Q: The target is an AbrB family transcriptional regulator from Thermoproteaceae: MGEEEGRRRSRSVDVEGELSKLPVDVSREDDELVVKVGKGRRLPEDEFRNTISKLKRMGFKFDPDTKTWRKRT

The starting antibody Fv, numbered sequentially along each chain, is: VH: QLQLQESGPGLVKPSETLTLTCTVSGGSISGLFDLWVWIRQPPGKGLEWIGHIDHDGDADYNPSLKSRVTVSVDTSKNQFSLKLNSVAATDTALYYCAREDDLRVPSALDIWGQGTLVTVSS VL: QSALTQPASVSGSPGQSITISCTGTSSNIGGRSSISWYQQHPGKAPELMIYKVSERPSGVSDRFSGSKSGNTASLTISGLQAEDEADYYCSSLASNYRVVFGGGTKLTVL

Computed backbone of the complex, before any changes:
């Protein structure tokens, strides 16, 4: 069993692990994680919608100025 | 063409709860980058943002109202609603619902309802 | 919530140009491009006139233009007409991702 012992926070999503499964680019700016969807390509609609829904559930907010998804750390 | 219509009581007694509903027609409430917004305007005064919600139910509120306000969405009815607890005379206002399309018209309210006047009076 | 400061009133004569200012901070104006302007005639809902600092929605006259310098956004109306007499509100999406409105400006056309 390869599960990580005692590292998961109660009631929180493993943000870094979930982001690695999504078609996104991740960076940091100041105290925020910054996520850009698509990895430079146009995604199929259902993959795009699924990615957006997961980002919302992880607590990311859309910033229309930069068209990026952001979460304070 | 997408249209918004507010509905609810025009008169509410002090300390009671105000509930308003906005019905979306001519389009779906489930747009991926759409935010559904409540705004109010006391008679003769300016516009005040109350809060917003997306179709997944994720909401945010004006901090000055956050302790008393809840916004909710019912996608099956293509509606979203405002609940404001413990109303007082200072809650008398025109209440508007509006649509924000964060993809095409970032942070702008491009579609508004007609507004409904709510008076808080004993 | 941060205040966006607008003059309480402005006036102009038919055919003139006027400018309405909207002053805030770097967190709600200077560092943001999600800035919009609304026109509200008496008894009517507000109508979007400008978004993204300077963009006009389809159907809005090119007499309306928007700009920003530092922490001040501006709405300019050229060739004033009687029907431009209304209240005008600026708005922004602040860095905390919440909407703020200015206090409103009453435009009188003399």
């Amino acid at each position: 069993m390869g599960e990580e012992e005692g590292r998961r926070r109660s009631r929180s999503v493993d943000v870094e692990g979930e982001l690695s499964k999504l078609p996104v680019d991740v960076s940091r700016e100041d105290d925020e994680l910054v996520v850009k969807v698509g990895k430079g390509r146009r995604l199929p609609e259902d993959e795009f919608r699924n990615t957006i829904s997961k980002l919302k559930r992880m607590g990311f907010k859309f910033d229309p100025d930069t068209k990026t998804w952001r979460k304070r750390t | 063409q997408l249209q918004l219509q507010e509905s609810g009581p025009g008169l509410v007694k002090p300390s009671e709860t105000l509930t308003l509903t906005c019905t979306v027609s001519g389009g779906s409430i489930s747009g991926l980058f759409d935010l559904w917004v409540w705004i109010r305007q006391p008679p003769g005064k300016g516009l005040e943002w109350i809060g917003h919600i997306d179709h997944d139910g994720d909401a945010d509120y004006n901090p000055s109202l956050k302790s008393r306000v809840t916004v909710s969405v019912d996608t099956s009815k293509n509606q979203f609603s405002l609940k404001l607890n413990s109303v007082a005379a200072t809650d008398t206002a025109l209440y508007y619902c509006a649509r924000e399309d964060d993809l095409r018209v970032p942070s702008a309210l491009d579609i508004w309802g007609q507004g409904t006047l709510v008076t808080v009076s004993s | 919530q941060s205040a966006l400061t607008q003059p309480a009133s402005v006036s102009g004569s038919p055919g003139q140009s006027i400018t309405i200012s909207c002053t805030g901070t770097s967190s709600n104006i200077g560092g943001r491009s999600s800035i919009s302007w609304y026109q509200q005639h008496p008894g009517k809902a507000p109508e979007l006139m400008i978004y993204k600092v300077s963009e006009r929605p389809s159907g809005v006259s090119d007499r309306f233009s928007g700009s920003k310098s530092g922490n001040t956004a501006s709405l300019t109306i050229s060739g004033l007409q009687a029907e431009d007499e209304a209240d005008y509100y600026c708005s922004s999406l602040a860095s905390n991702y919440r909407v703020v409105f200015g206090g409103g400006t009453k435009l009188t056309v003399l």

A: All structures and outcomes here are computed predictions, and none has been tested experimentally.

Q: Rate VH F33I with VL S33T: helps, hurts, or neutral?

A: Hurts, by prediction, so the starting design remains the template. VH Phe33 rests against target Phe48, Phe62 and Trp69, while VL Ser33 hydrogen-bonds to target Asp65. The variant has no reliable pose. Isoleucine may fit that aromatic cluster less well, but the two substitutions cannot be judged separately.

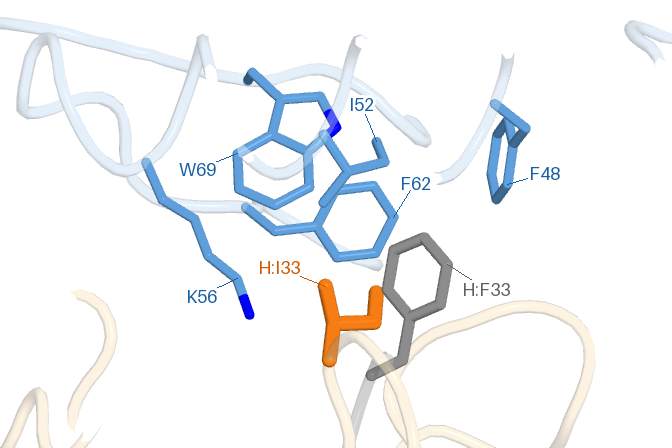
VH F33I near target Phe48, Phe62 and Trp69, with the old side chain gray, the new one orange and target residues blue. Only one of the repeated predictions is pictured each time, with dashes for its possible hydrogen bonds; the text counts only contacts that most of the models share.

Q: Would the binder bind better or worse after VH A59Y and VH L103W?

A: Far better, the predictions say, and this becomes the template. In CDR-H3, VH Leu103 only grazes target Lys67, whereas tryptophan lies against Phe62 and Lys67 and makes a backbone hydrogen bond to the latter. VH Tyr59 reaches target Glu5, where alanine has no stable contact. The broad indole ring plausibly covers more surface, though either substitution may contribute.

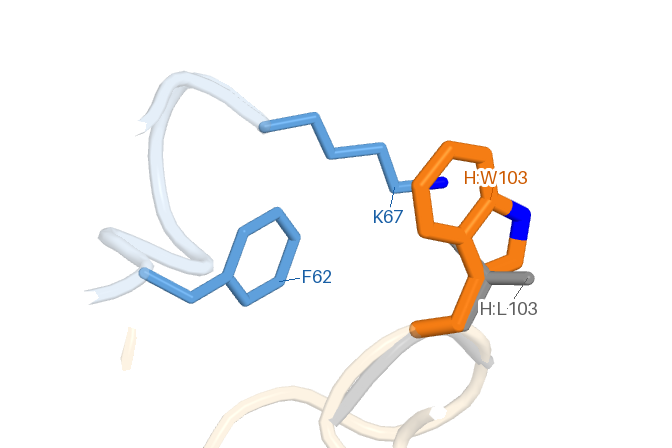
VH L103W beside target Phe62 and Lys67, with the old binder laid onto the new pose.

Q: How is the thermodynamic favourability of binding affected by VH D60T with VL S34I?

A: It is predicted to fall sharply, so the template stays. VL Ile34 touches target Asp65 without serine's hydrogen bonds, and VL Tyr97 loses contact with target Lys61. VH Thr60 merely brushes target Glu4 and Lys61, replacing an aspartate with no steady partner. A bulky hydrophobic group beside a carboxylate may be the problem, but that is not isolated.

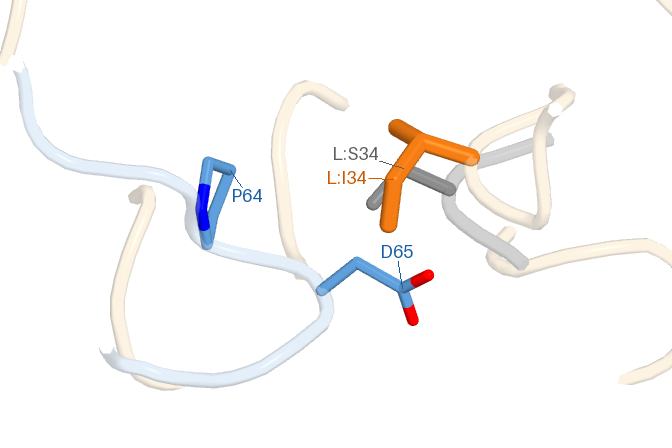
VL S34I beside target Pro64 and Asp65.

Q: Real talk, is VH V105K bad news for binding?

A: No, good news: predicted binding rises, and the substitution is carried forward. Neither valine nor lysine holds a steady contact with the target, and VH Tyr59 loses its contact with target Glu5. The contacts do not explain this gain.

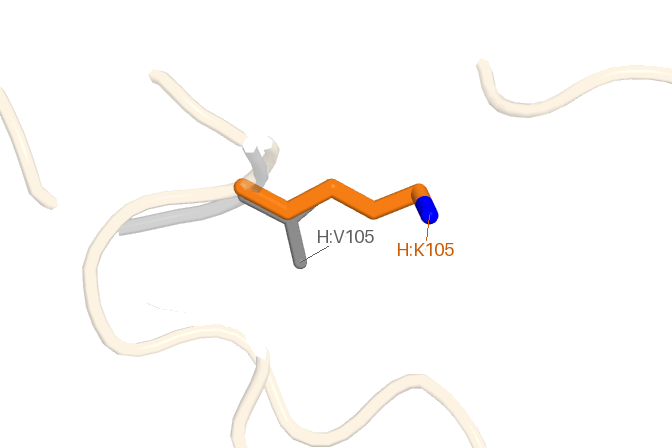
VH V105K, with no target residue close enough to draw.

Q: Does VL R32I help, hurt, or make no difference?

A: It hurts badly in the prediction and is dropped. VL Arg32, in CDR-L1, forms salt bridges with target Asp63 and Asp65. Isoleucine cannot pair with either, and the variant has no dependable placement on the target. This suggests that the charge pairing anchors the interface.

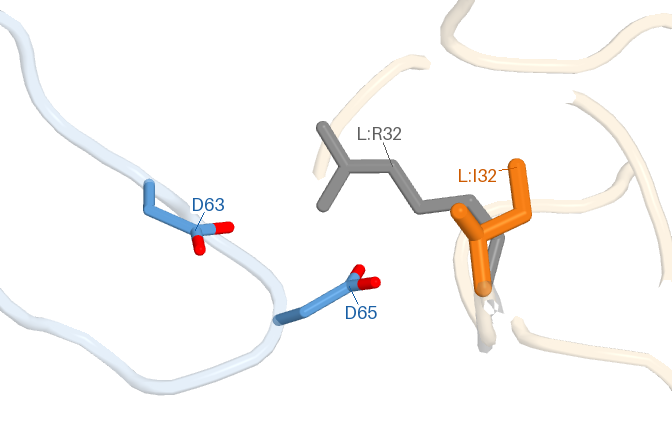
VL R32I beside target Asp63 and Asp65, with the variant laid onto the template's pose.

Q: Is binding better or worse with VH S30L and VL R32Q?

A: Much worse, as modelled, and neither is kept. No trustworthy pose emerges. VH Ser30 only skims target Arg49, so the likelier cost is at VL Arg32: glutamine can donate hydrogen bonds but brings no charge to the two target aspartates.

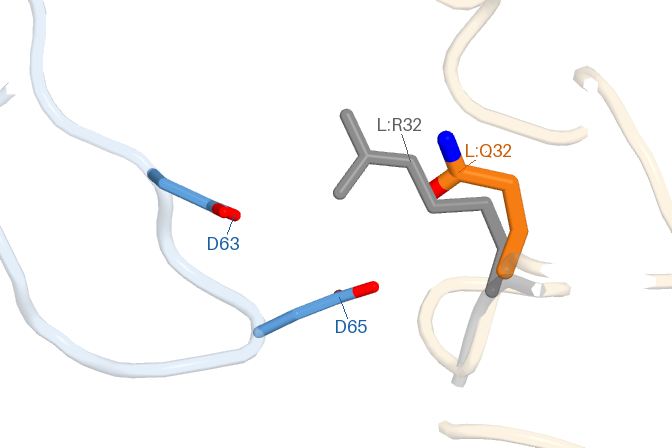
VL R32Q near target Asp63 and Asp65, overlaid on the template's pose.

Q: What happens to the favourability of binding with VH D56Q, W103E and P106V?

A: The computed favourability drops steeply, and the template stands. VH Asp56's salt bridge to target Lys56 gives way to glancing contacts with Ser53, Lys56 and Arg57. VH Glu103 still meets target Phe62 but loses Lys67, and VH Val106 lacks proline's contact with target Pro64.

The pose shifts too. VH Leu32 gains a backbone hydrogen bond to target Lys56, VH Asp58 a salt bridge to target Lys61, and VH Ser107 a contact with target Pro64, while VL Ser33 loses a hydrogen bond to target Asp65. The gains apparently fail to compensate, and no single substitution can be blamed.

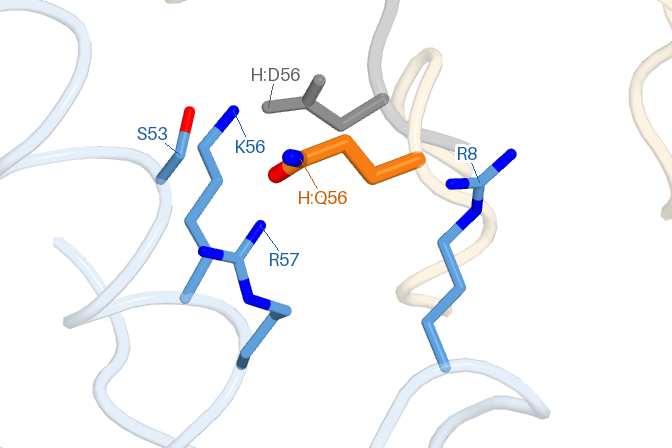
VH D56Q among target Arg8, Ser53, Lys56 and Arg57.

Q: Is VH D56N with VL S33D bad news?

A: Yes, predicted binding suffers, so both are left behind. VH Asn56 gives up the salt bridge and just brushes target Ser53 and Lys56. VL Asp33 keeps the backbone hydrogen bond to target Asp65, but loses serine's other hydrogen bond and sets a negative charge against that aspartate. Both changes look electrostatically unfavourable.

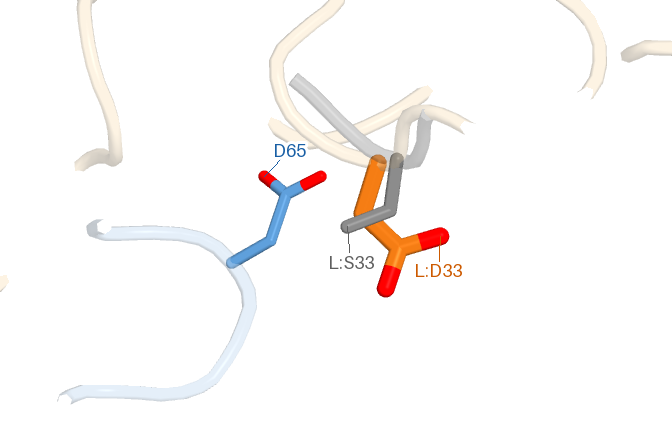
VL S33D beside target Asp65.

Q: How would you rate VH S30Y?

A: About neutral in the prediction, so the template keeps serine. A faint contact with target Arg49 becomes a backbone hydrogen bond, yet this CDR-H1 position seems to gain little from it. An extra hydrogen bond need not improve a design, since it can simply replace one to water.

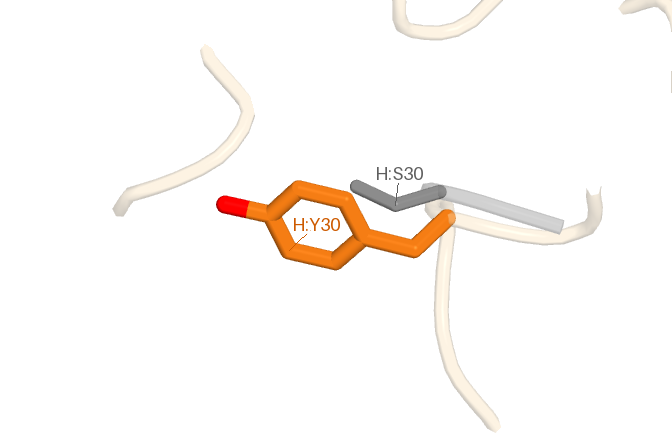
VH S30Y, shown without target residues.

Q: Would binding be better or worse after VH P106L, VL R32K and VL S34W?

A: Far worse, by prediction, with no credible pose, and none is adopted. In the template, VH Pro106 sits against target Pro64, VL Arg32 pairs with target Asp63 and Asp65, and VL Ser34 hydrogen-bonds to that same Asp65. Lysine keeps the charge but lacks arginine's forked end, and the two larger residues may crowd the target loop. Any of these could matter.

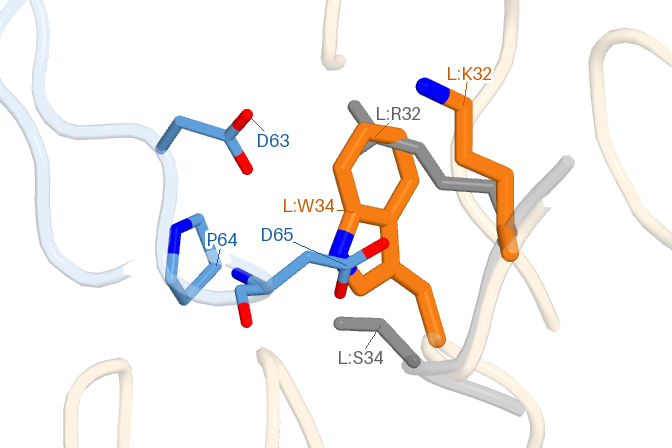
VL R32K and S34W near target Asp63, Pro64 and Asp65, overlaid on the template's pose.

Q: How does the favourability of binding respond to VH F33P, VL G31T and VL Y97I?

A: It is expected to go down a long way, leaving the template unchanged. The variant cannot be placed reliably. It removes the VH Phe33 ring from target Phe48, Ile52, Phe62 and Trp69, and the VL Tyr97 ring from target Lys61 and Asp63, while VL Gly31 hardly reaches target Asp65. Lost aromatic packing is a plausible cause, and proline may also distort CDR-H1.

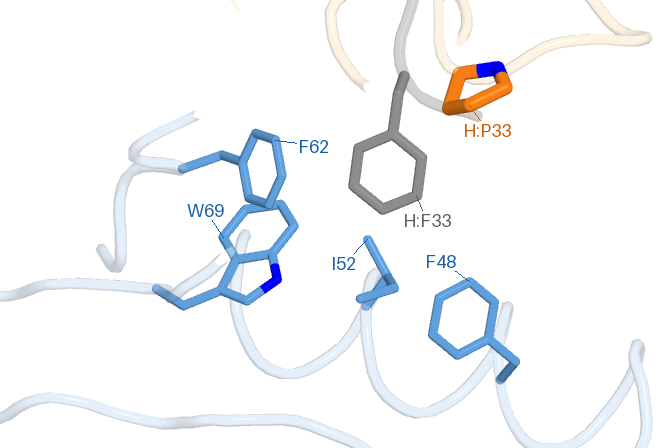
VH F33P near target Phe48, Ile52, Phe62 and Trp69, overlaid on the template's pose.

Q: Frankly, do VH L32D and VL S34Y spell trouble?

A: Yes, modelled binding suffers greatly, and both are dropped. VH Leu32 lies along the target helix at Phe48, Arg49 and Ile52, a largely nonpolar surface that probably suits aspartate poorly. Tyrosine may also be too large where VL Ser34 hydrogen-bonds to target Asp65. With no dependable pose for the variant, both explanations remain inferences.

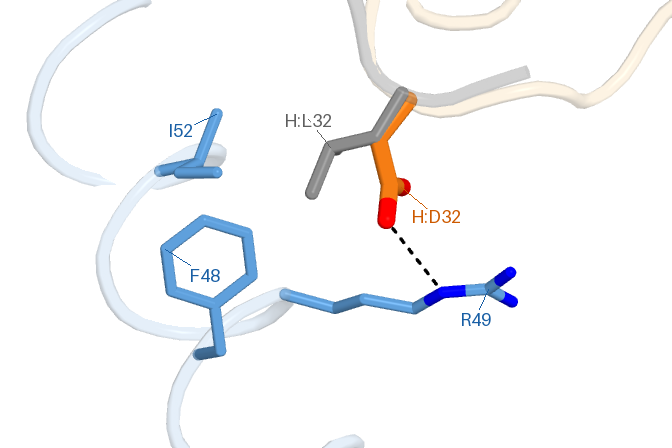
VH L32D beside target Phe48, Arg49 and Ile52.

Q: Rate VL S34T: helps, hurts, or neutral?

A: Neutral, as predicted binding hardly moves, and serine stays. Threonine rests against target Asp65 without serine's hydrogen bonds, so those bonds appear dispensable. Size may better explain the variants with isoleucine, tryptophan or tyrosine here, although each carries other substitutions too.

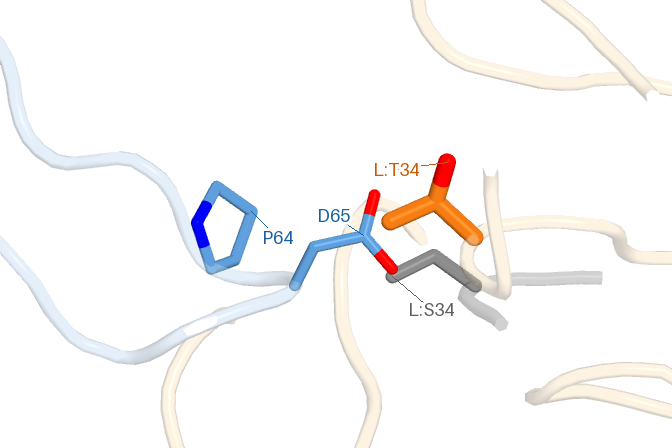
VL S34T beside target Pro64 and Asp65.

Q: Better or worse after VH Y59A, VH S107G and VL S33L?

A: Better, the predictions say, and this becomes the template. VL Leu33 keeps the backbone hydrogen bond to target Asp65 and trades serine's other hydrogen bond for packing. VH Gly107 gives up a slight touch on target Pro64. At VH position 59, neither tyrosine nor the restored alanine has a steady contact, which suggests the tyrosine is not needed here. The gain cannot be assigned to one substitution.

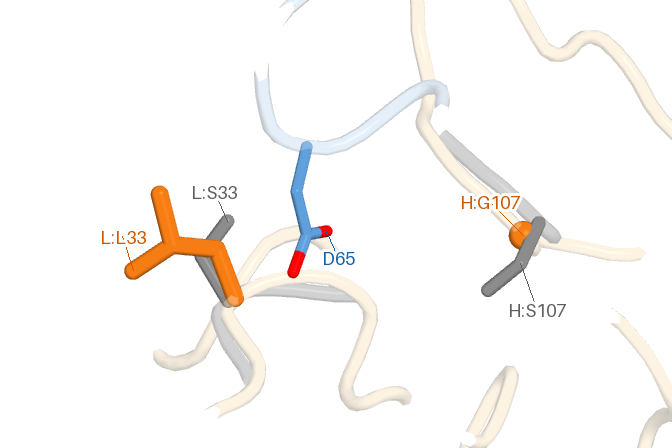
VL S33L and VH S107G, with target Asp65.

Q: How is the favourability of binding affected by VH D58Q?

A: It is essentially unaffected in the prediction, so aspartate remains. VH Asp58 only grazes target Lys56, and glutamine grazes both Lys56 and Arg57. With no salt bridge to lose, this CDR-H2 position seems not to need its charge.

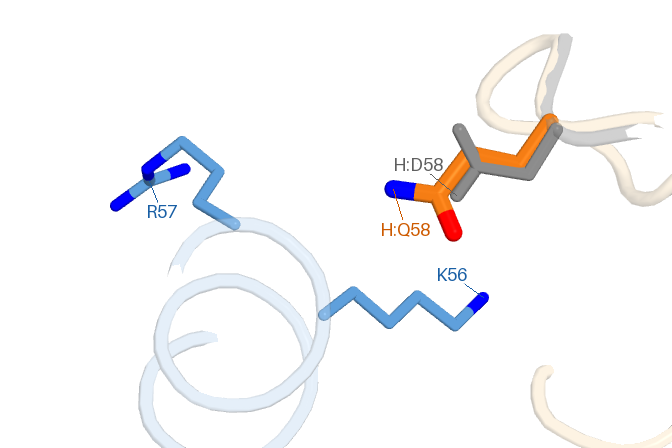
VH D58Q beside target Lys56 and Arg57.

Q: Real talk, is VL R32L bad news?

A: Yes, predicted binding suffers severely, and the template stays. Leucine cannot replace the salt bridges to target Asp63 and Asp65, and no reliable pose is found. As with isoleucine, a hydrophobic side chain appears unsuited to this acidic patch.

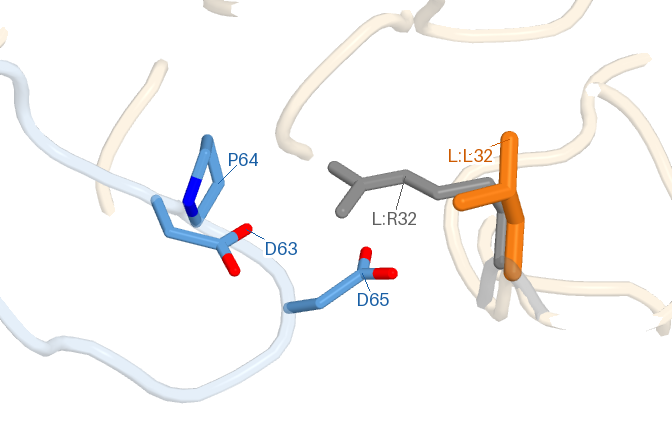
VL R32L near target Asp63, Pro64 and Asp65, overlaid on the template's pose.

Q: Which design ranks best overall?

A: The one carrying VH L103W, V105K and S107G with VL S33L. It is predicted to bind far better than the start, with a confidently modelled interface: VH: QLQLQESGPGLVKPSETLTLTCTVSGGSISGLFDLWVWIRQPPGKGLEWIGHIDHDGDADYNPSLKSRVTVSVDTSKNQFSLKLNSVAATDTALYYCAREDDWRKPGALDIWGQGTLVTVSS VL: QSALTQPASVSGSPGQSITISCTGTSSNIGGRLSISWYQQHPGKAPELMIYKVSERPSGVSDRFSGSKSGNTASLTISGLQAEDEADYYCSSLASNYRVVFGGGTKLTVL

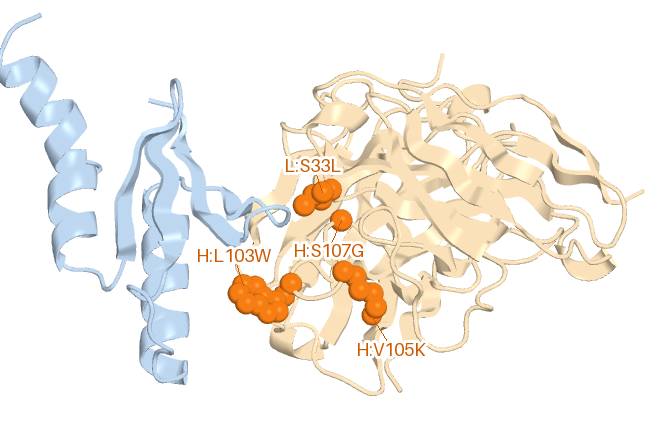
The whole final complex, with the target pale blue, the binder pale orange and side chains that differ from the start as orange spheres.

Q: What does this target want from a binder?

A: Most clearly, the predictions favour VL Arg32 bridging target Asp63 and Asp65. From combined substitutions, they also favour large nonpolar side chains: VH Leu32 on the target helix, VH Phe33 among target Phe48, Ile52, Phe62 and Trp69, and VH Trp103 against target Phe62 and Lys67. Acidic VH Asp54 and Asp56 pair with target Lys56.

Around target Pro64, the favoured design keeps VH Asp102, VH Pro106 and VL Leu93, with VL Tyr97 on target Lys61 and Asp63. Beside target Asp65, it has VL Leu33 and a small residue at VL position 34, where serine and threonine fare alike. VH Lys105 is favoured without an evident contact.

The predictions argue against replacing VL Arg32 and, less directly, against removing the aromatic contacts, neutralising VH Asp56, adding bulk at VL position 34, or placing acids against the target's nonpolar patch or its Asp65.